# Designing a minibinder for an AIG2-like domain

The target is a gamma-glutamylcyclotransferase AIG2-like domain-containing protein from Bacteroidota.

Target sequence: MVHLFSYGTLQKEQVQLETFGRLLEGEKDILTGYTMKMVEITDPEVLRKSNQKYHPILELSGDSSDEVEGMLFEVTEEEILRADEYEVDDYKRIETVFKSGKKGFIYVAK

Starting binder sequence: NKELERRIKEAREILDLLVYLVKEKGVSFSEAFDIFKDFLEKYLSPEIARKFLNKFKYATGHMPV

Modelled complex:
């Protein structure tokens, strides 16, 4: 089991079930040193099909007073590899230590 | 290349159908993703397959962030 931090859609139970086939167990946690921004979806094919024009992404700020709230979920190593397949090319996965002192993975800006 | 263009048009039609099924009919994202990925990688190049899969991920909103 490893930890995966979610600041967006994975916090929804429907997304957990549709993505992993189970509800995830997790706790609230805080990521420091990052800021969240909304990135515009510009692909016309996607825009015609989606109700969403923006998606959240984290960028390193270099200021430890910047905080992002989220959920730190327990997932298997197999599940983290599946999450890599489902994540769009705009993100990379890194490992870090959260405000709780727990270690885990997170998707941030490439 | 007329054959490549035809295959890309077919992939777009399949994309439209799969997005509809996931969003409106309760089809599992992960199952639809696996089926679409397997089809695309056999029918088109891995690079083009990746682009279509990104469109699918964005359109359905099932990104694990």

All structures and effects on binding described here are computed predictions, with no experimental test behind them.

## 1. Met63→Leu

Met63, in the binder's C-terminal tail, rests against the target's His55 and Val88 and hydrogen-bonds through its backbone to Thr9. With leucine here, predicted binding is essentially unchanged, and the starting design remains the current lead. Leucine keeps the same contacts, suggesting that either hydrophobic side chain serves in this setting.

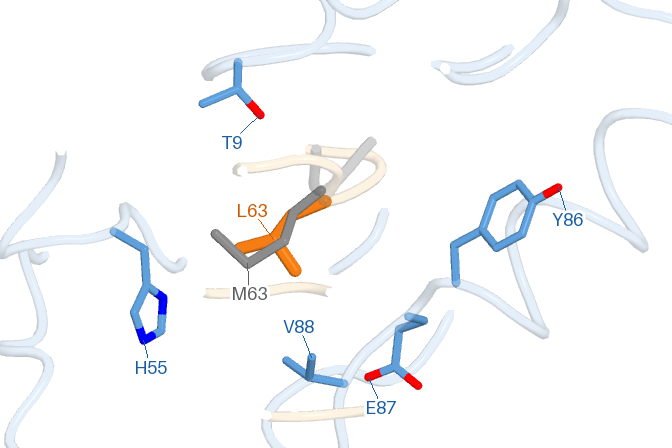
Met63→Leu, with the old side chain in gray, the new one in orange and target residues Thr9, His55, Tyr86, Glu87 and Val88 in blue. Dashes in these pictures mark polar contacts in a single prediction; some don't hold up in repeat predictions, and the text doesn't count them.

## 2. Leu15→Lys

Leu15, on the binder's first helix, only grazes the target's Lys49. The mutant is predicted to bind about as well as the current lead and is not kept. Lys15 forms a salt bridge with target Glu45, but the one between binder Asp16 and target Lys49 disappears, so gain and loss may cancel.

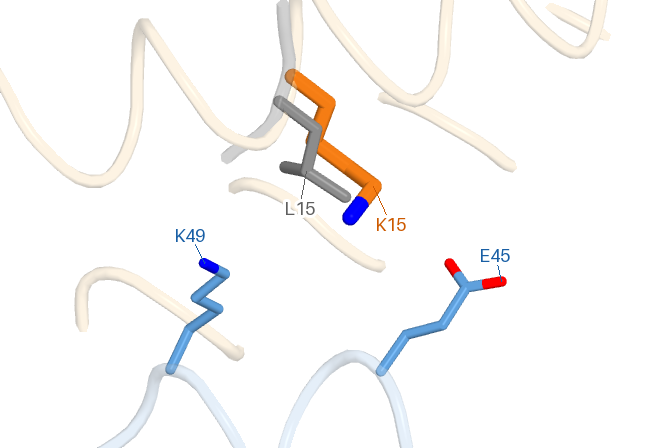
Leu15→Lys beside target residues Glu45 and Lys49.

## 3. Lys37→Glu

On the binder's second helix, Lys37 makes marginal contact with target Glu85. Reversing its charge leaves predicted binding much the same, and the current lead stands. Glu37 sits close to the like-charged Glu85, while contacts elsewhere are both gained and lost. Any repulsion appears to be mild or offset.

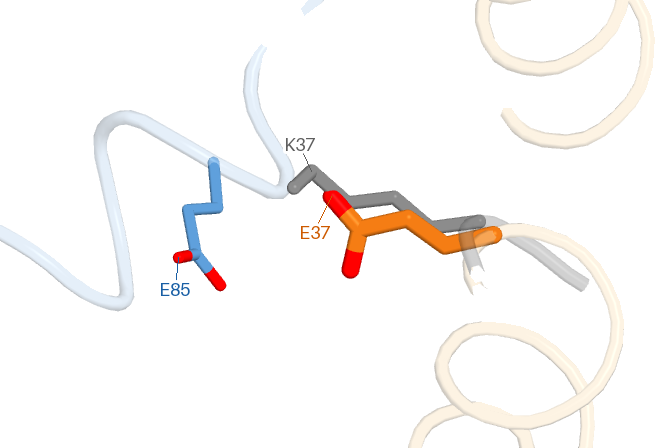
Lys37→Glu near target residue Glu85.

## 4. Lys23→Val

The binder's Lys23 reaches from the first helix to hydrogen-bond with the backbone of target Lys49. Valine makes no appreciable difference to predicted binding and is set aside. It finds no lasting partner, and some contacts of the binder's third helix also lapse. The lysine's hydrogen bond seems dispensable.

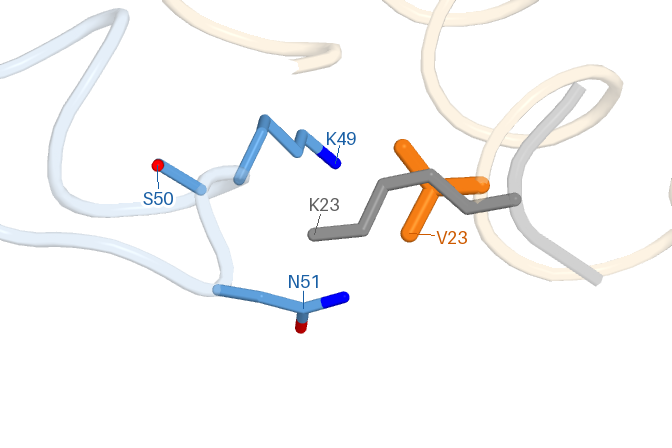
Lys23→Val with target residues Lys49, Ser50 and Asn51.

## 5. Lys57→Glu

Lys57, on the binder's third helix, hydrogen-bonds to the backbone of target Glu85 and Glu87 and lies along Tyr86, Glu87 and Val88. Predicted binding is weaker with glutamate, so lysine stays. The mutant cannot be placed reliably on the target. A likely cause is that glutamate cannot donate hydrogen bonds to backbone carbonyls and brings negative charge to an already acidic stretch.

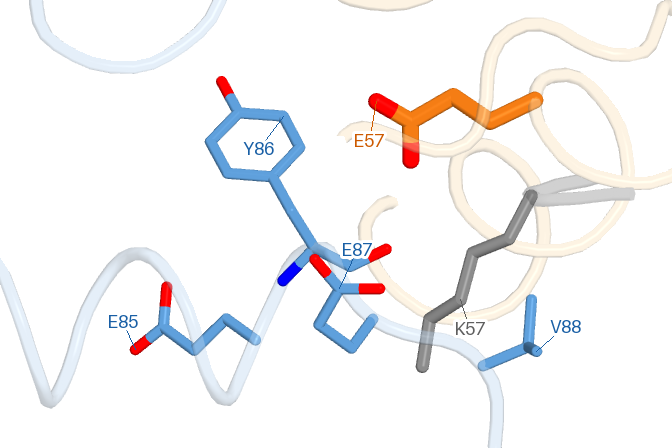
Lys57→Glu and the target segment from Glu85 to Val88.

## 6. Phe33→Leu

The ring of Phe33, on the binder's second helix, leans on target Glu85 and Tyr86. Predicted binding holds steady with leucine, and the change is not adopted. Leu33 loses touch with Glu85 but still meets Tyr86, which suggests that hydrophobic contact with this tyrosine matters more than aromaticity.

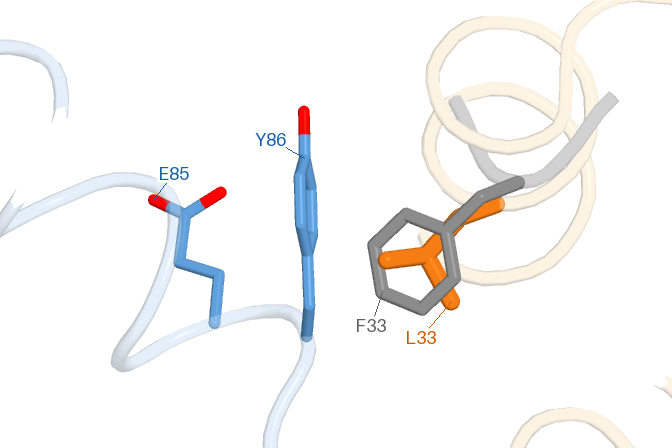
Phe33→Leu beside target residues Glu85 and Tyr86.

## 7. Lys55→Val

From the binder's third helix, Lys55 forms salt bridges with target Asp43 and Glu45 and touches Val46. Valine weakens predicted binding, leaving the current lead in place. The modeled complex is too uncertain to show new contacts, but a short, neutral side chain cannot pair with those carboxylates, which plausibly explains the loss.

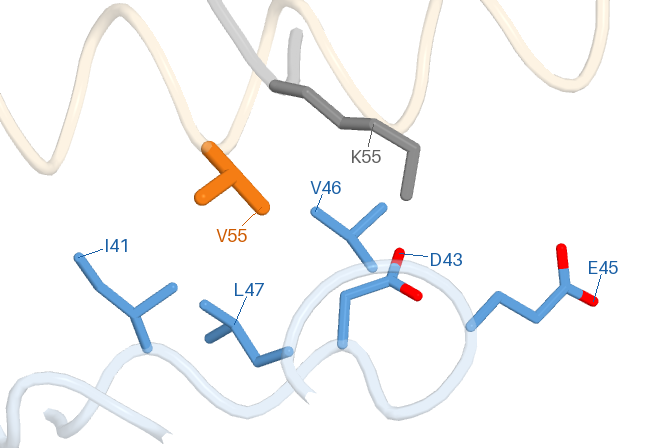
Lys55→Val with target residues Ile41, Asp43, Glu45, Val46 and Leu47.

## 8. His62→Tyr

His62, in the binder's tail, lies against target Glu18 and hydrogen-bonds to it. With tyrosine, predicted binding is stronger, and this mutant becomes the current lead. Tyr62 spreads across target Gln14, Val15 and Glu18 and hydrogen-bonds to Gln14. Elsewhere, binder Phe29 gains contacts with target Glu18 and Thr19, and binder Pro64 with target Leu10. The larger ring probably helps by covering more of this target helix.

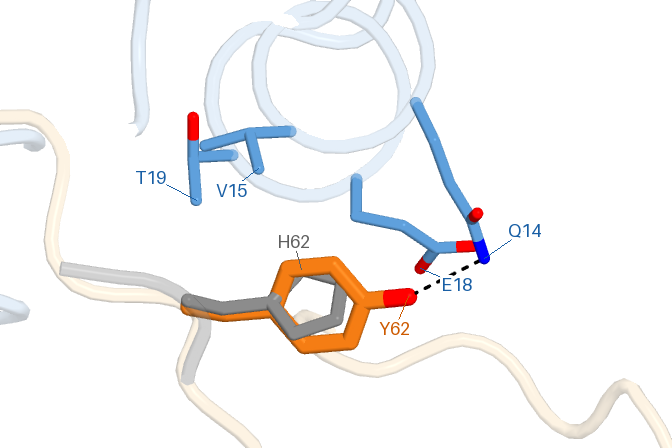
His62→Tyr alongside target residues Gln14, Val15, Glu18 and Thr19.

## 9. Lys23→Asn

In the current lead, Lys23 hydrogen-bonds to the target's Asn51 as well as to the Lys49 backbone. Asparagine gives comparable predicted binding and is not carried forward. The shorter side chain only brushes Lys49, while binder Asp16 gains a salt bridge with target Arg48. As with valine, the lysine's bonds appear easy to spare.

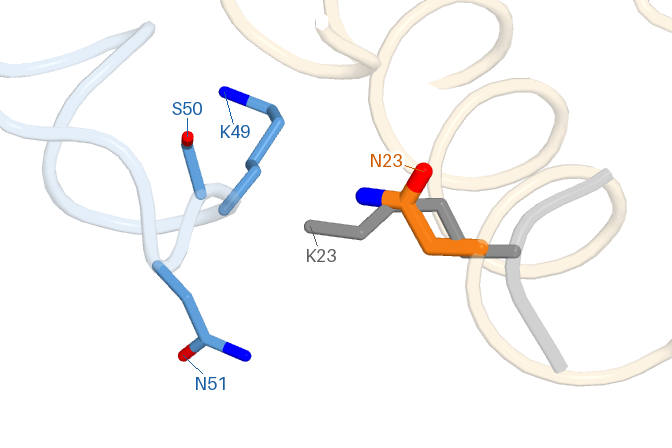
Lys23→Asn near target residues Lys49, Ser50 and Asn51.

## 10. Lys55→Tyr

Binder Lys55 still pairs with target Asp43 and Glu45 and contacts Val46. The tyrosine mutant has weaker predicted binding and is dropped. Tyr55 settles against target Leu47, and binder Arg12 also loses its salt bridge to Glu45, although binder Lys51 gains one. Together with the valine result, this points to a need for positive charge that bulk cannot meet.

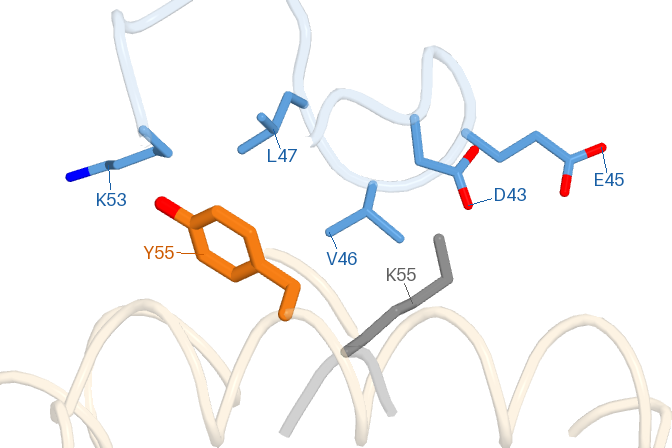
Lys55→Tyr among target residues Asp43, Glu45, Val46, Leu47 and Lys53.

## 11. Val65→His

Val65 ends the binder chain, touching target Tyr7 and Tyr91 while its backbone hydrogen-bonds to Ser6, Gly8, Thr9 and Leu10. Histidine strengthens predicted binding and joins Tyr62 in the current lead. His65 keeps the backbone bonds to Ser6, Gly8 and Thr9 and adds one to target Glu87. Its ring contacts and hydrogen-bonds with both Glu87 and Tyr91, so it likely satisfies polar groups that valine's side chain cannot.

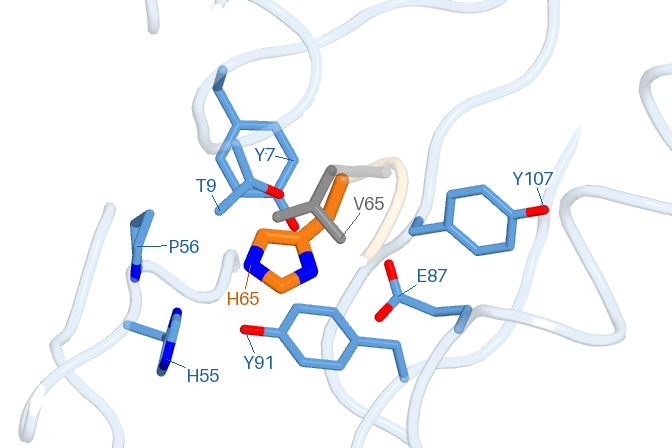
Val65→His with target residues including Tyr7, Thr9, Glu87 and Tyr91.

## 12. Met63→Leu

Now in a tail carrying Tyr62 and His65, binder Met63 still contacts target His55 and Val88 and bonds through its backbone to Thr9. This time leucine gives stronger predicted binding and is carried forward. Leu63 retains only the backbone bond, so the contacts do not explain the gain. Since the same change is neutral in the starting design, its value seems to depend on its neighbors.

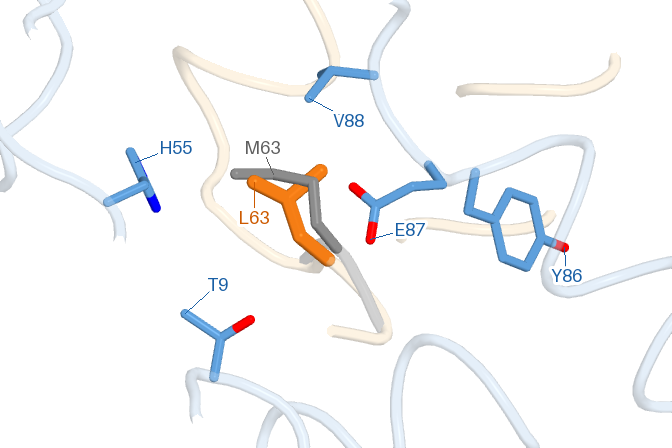
Met63→Leu with target residues Thr9, His55, Tyr86, Glu87 and Val88.

## 13. Lys9→Glu

Lys9, on the binder's first helix, has no persistent contact with the target. Predicted binding is about the same with glutamate, and the current lead is retained. Glu9 is likewise unengaged, probably too far from the target for its charge to matter.

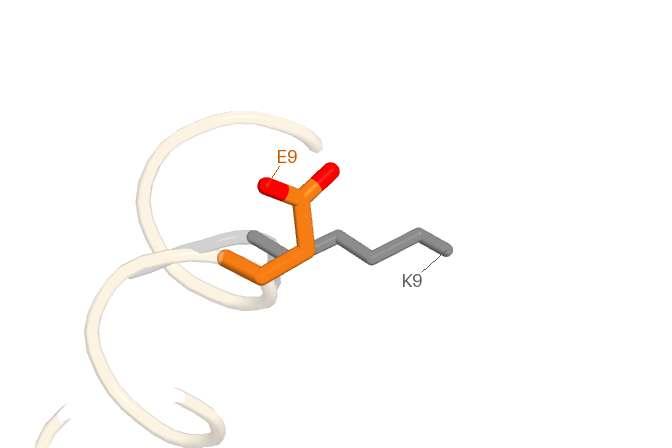
Lys9→Glu, with no target residue near enough to be drawn.

## 14. Tyr62→Glu

The binder's Tyr62 covers target Gln14, Val15 and Glu18. Replacing it with glutamate makes predicted binding weaker, so tyrosine remains. Glu62 touches only Glu18, a residue of like charge. Both this result and the comparison with histidine suggest that the site favors a broad, uncharged ring.

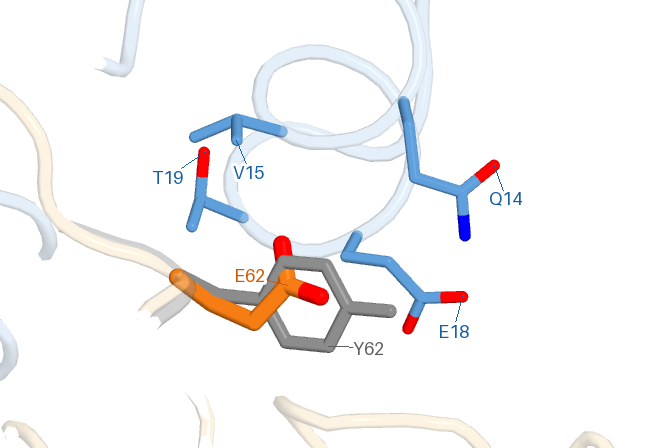
Tyr62→Glu beside target residues Gln14, Val15, Glu18 and Thr19.

## 15. Phe29→Met

Phe29, on the binder's second helix, nestles against target Glu18, Thr19 and Tyr86, with a backbone hydrogen bond to Glu18. Methionine has little effect on predicted binding and is not kept. It reproduces these contacts, so a flexible hydrophobic chain can apparently stand in for the ring.

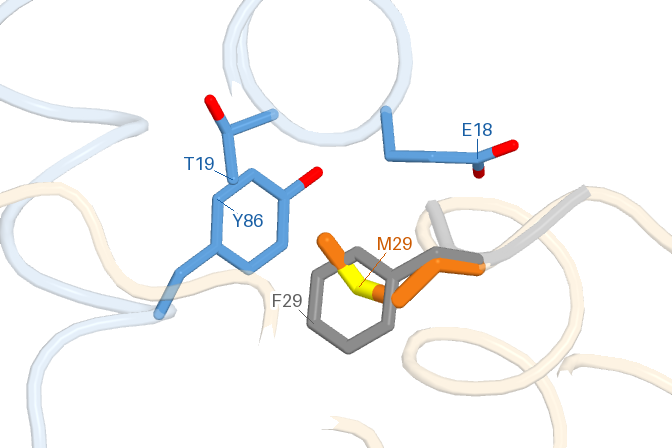
Phe29→Met with target residues Glu18, Thr19 and Tyr86.

## 16. Phe33→Lys

In the current lead, Phe33 rests on the target's Glu85 and Tyr86. Predicted binding is far weaker with lysine, and the change is discarded. Lys33 forms a salt bridge with Glu85 but leaves Tyr86, and binder Phe29 loses contact with target Thr19. Because leucine keeps the Tyr86 contact and is tolerated, the likely cost is lost hydrophobic packing, which the ion pair does not repay.

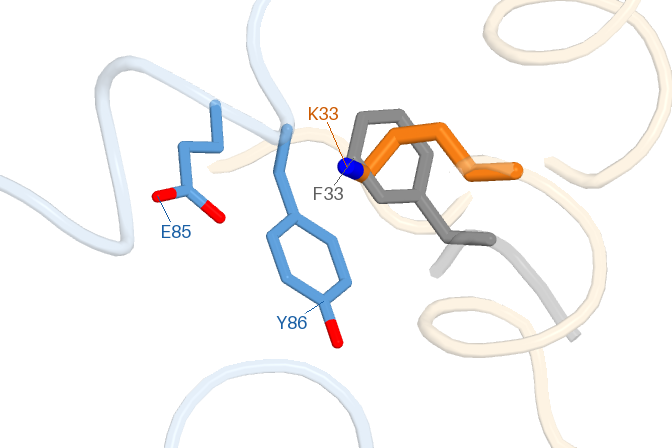
Phe33→Lys next to target residues Glu85 and Tyr86.

## 17. Pro64→Ala

Pro64, in the binder's tail, fits against target Ala83, Tyr86, Glu87 and Tyr107. The alanine mutant is predicted to bind much more weakly, so proline stays. Ala64 reaches only Ala83 and Tyr107. Proline probably both fills this space and restricts the tail to a suitable shape.

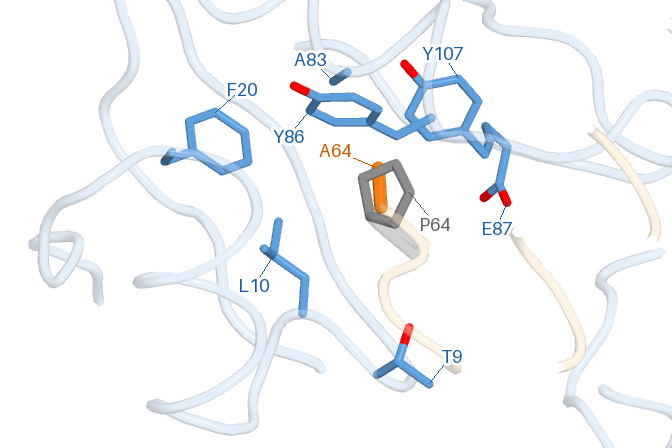
Pro64→Ala among target residues including Ala83, Tyr86, Glu87 and Tyr107.

## 18. Tyr58→Leu

On the binder's third helix, Tyr58 contacts target Ile41, His55 and Val88 and hydrogen-bonds to Asp90. Leucine leaves predicted binding roughly level, and the current lead stands. Leu58 sits against target Val46 and Val88. Nonpolar contact seems sufficient here, even without the hydroxyl's bond.

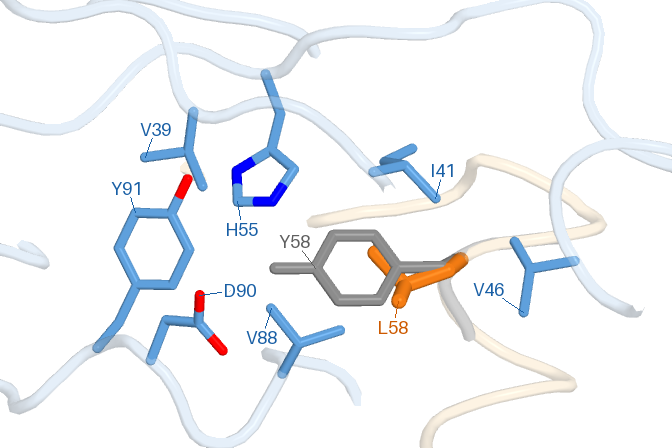
Tyr58→Leu with target residues including Ile41, Val46, His55, Val88 and Asp90.

## 19. Gly61→Leu

Gly61, near the base of the binder's tail, makes only glancing contact with target Thr9 and Val15. With leucine, predicted binding becomes far weaker, and glycine is retained. No dependable bound arrangement emerges, so the reason is uncertain. A bulky side chain may not fit, or the tail may need backbone angles that glycine adopts most easily.

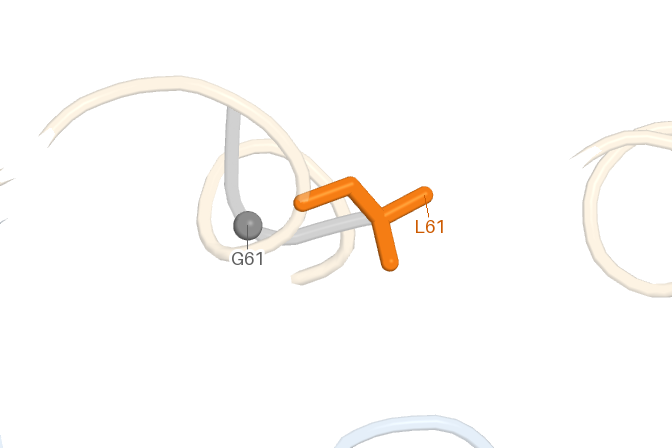
Gly61→Leu laid onto the earlier design's pose, with no target residue close enough to be drawn.

## What the target favors

The best design carries His62→Tyr + Met63→Leu + Val65→His. Its predicted binding is far stronger than that of the starting design, and its interface is modeled with confidence.

Final binder sequence: NKELERRIKEAREILDLLVYLVKEKGVSFSEAFDIFKDFLEKYLSPEIARKFLNKFKYATGYLPH

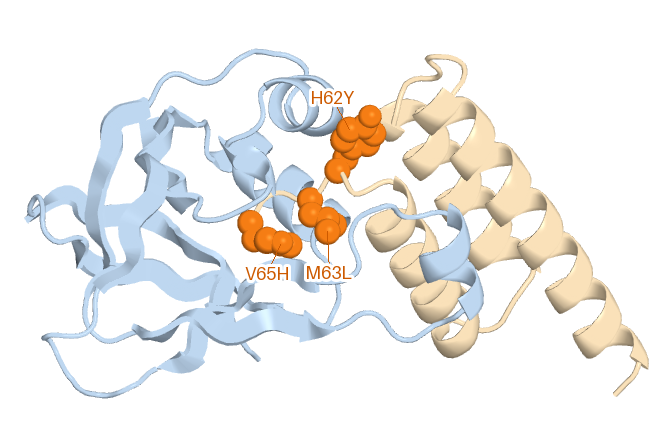
The final complex, with the target in pale blue, the binder in pale orange and side chains that differ from the start as orange spheres.

The predictions favor a closely fitted binder tail, where all the retained changes lie. Position 62 prefers a broad aromatic ring over target Gln14, Val15 and Glu18, and position 65 a polar ring that can hydrogen-bond to target Glu87 and Tyr91. With those in place, leucine is preferred to methionine at 63. Gly61 and Pro64 are best preserved, probably in part for the shape they give the tail.

On the binder's helices, the predictions favor lysine at 55, facing target Asp43 and Glu45, and lysine at 57, facing the backbone of target Glu85 and Glu87. Position 33 needs a hydrophobic side chain against target Tyr86. Binder positions 29 and 58 accept the hydrophobic alternatives tried, and the changes at 9, 15, 23 and 37 make little difference.

The changes to avoid, by these predictions, are removing the positive charge at binder position 55, placing an acid at 57 or 62, trading hydrophobic contact for a salt bridge at 33, adding bulk at 61 and trimming away the proline ring at 64.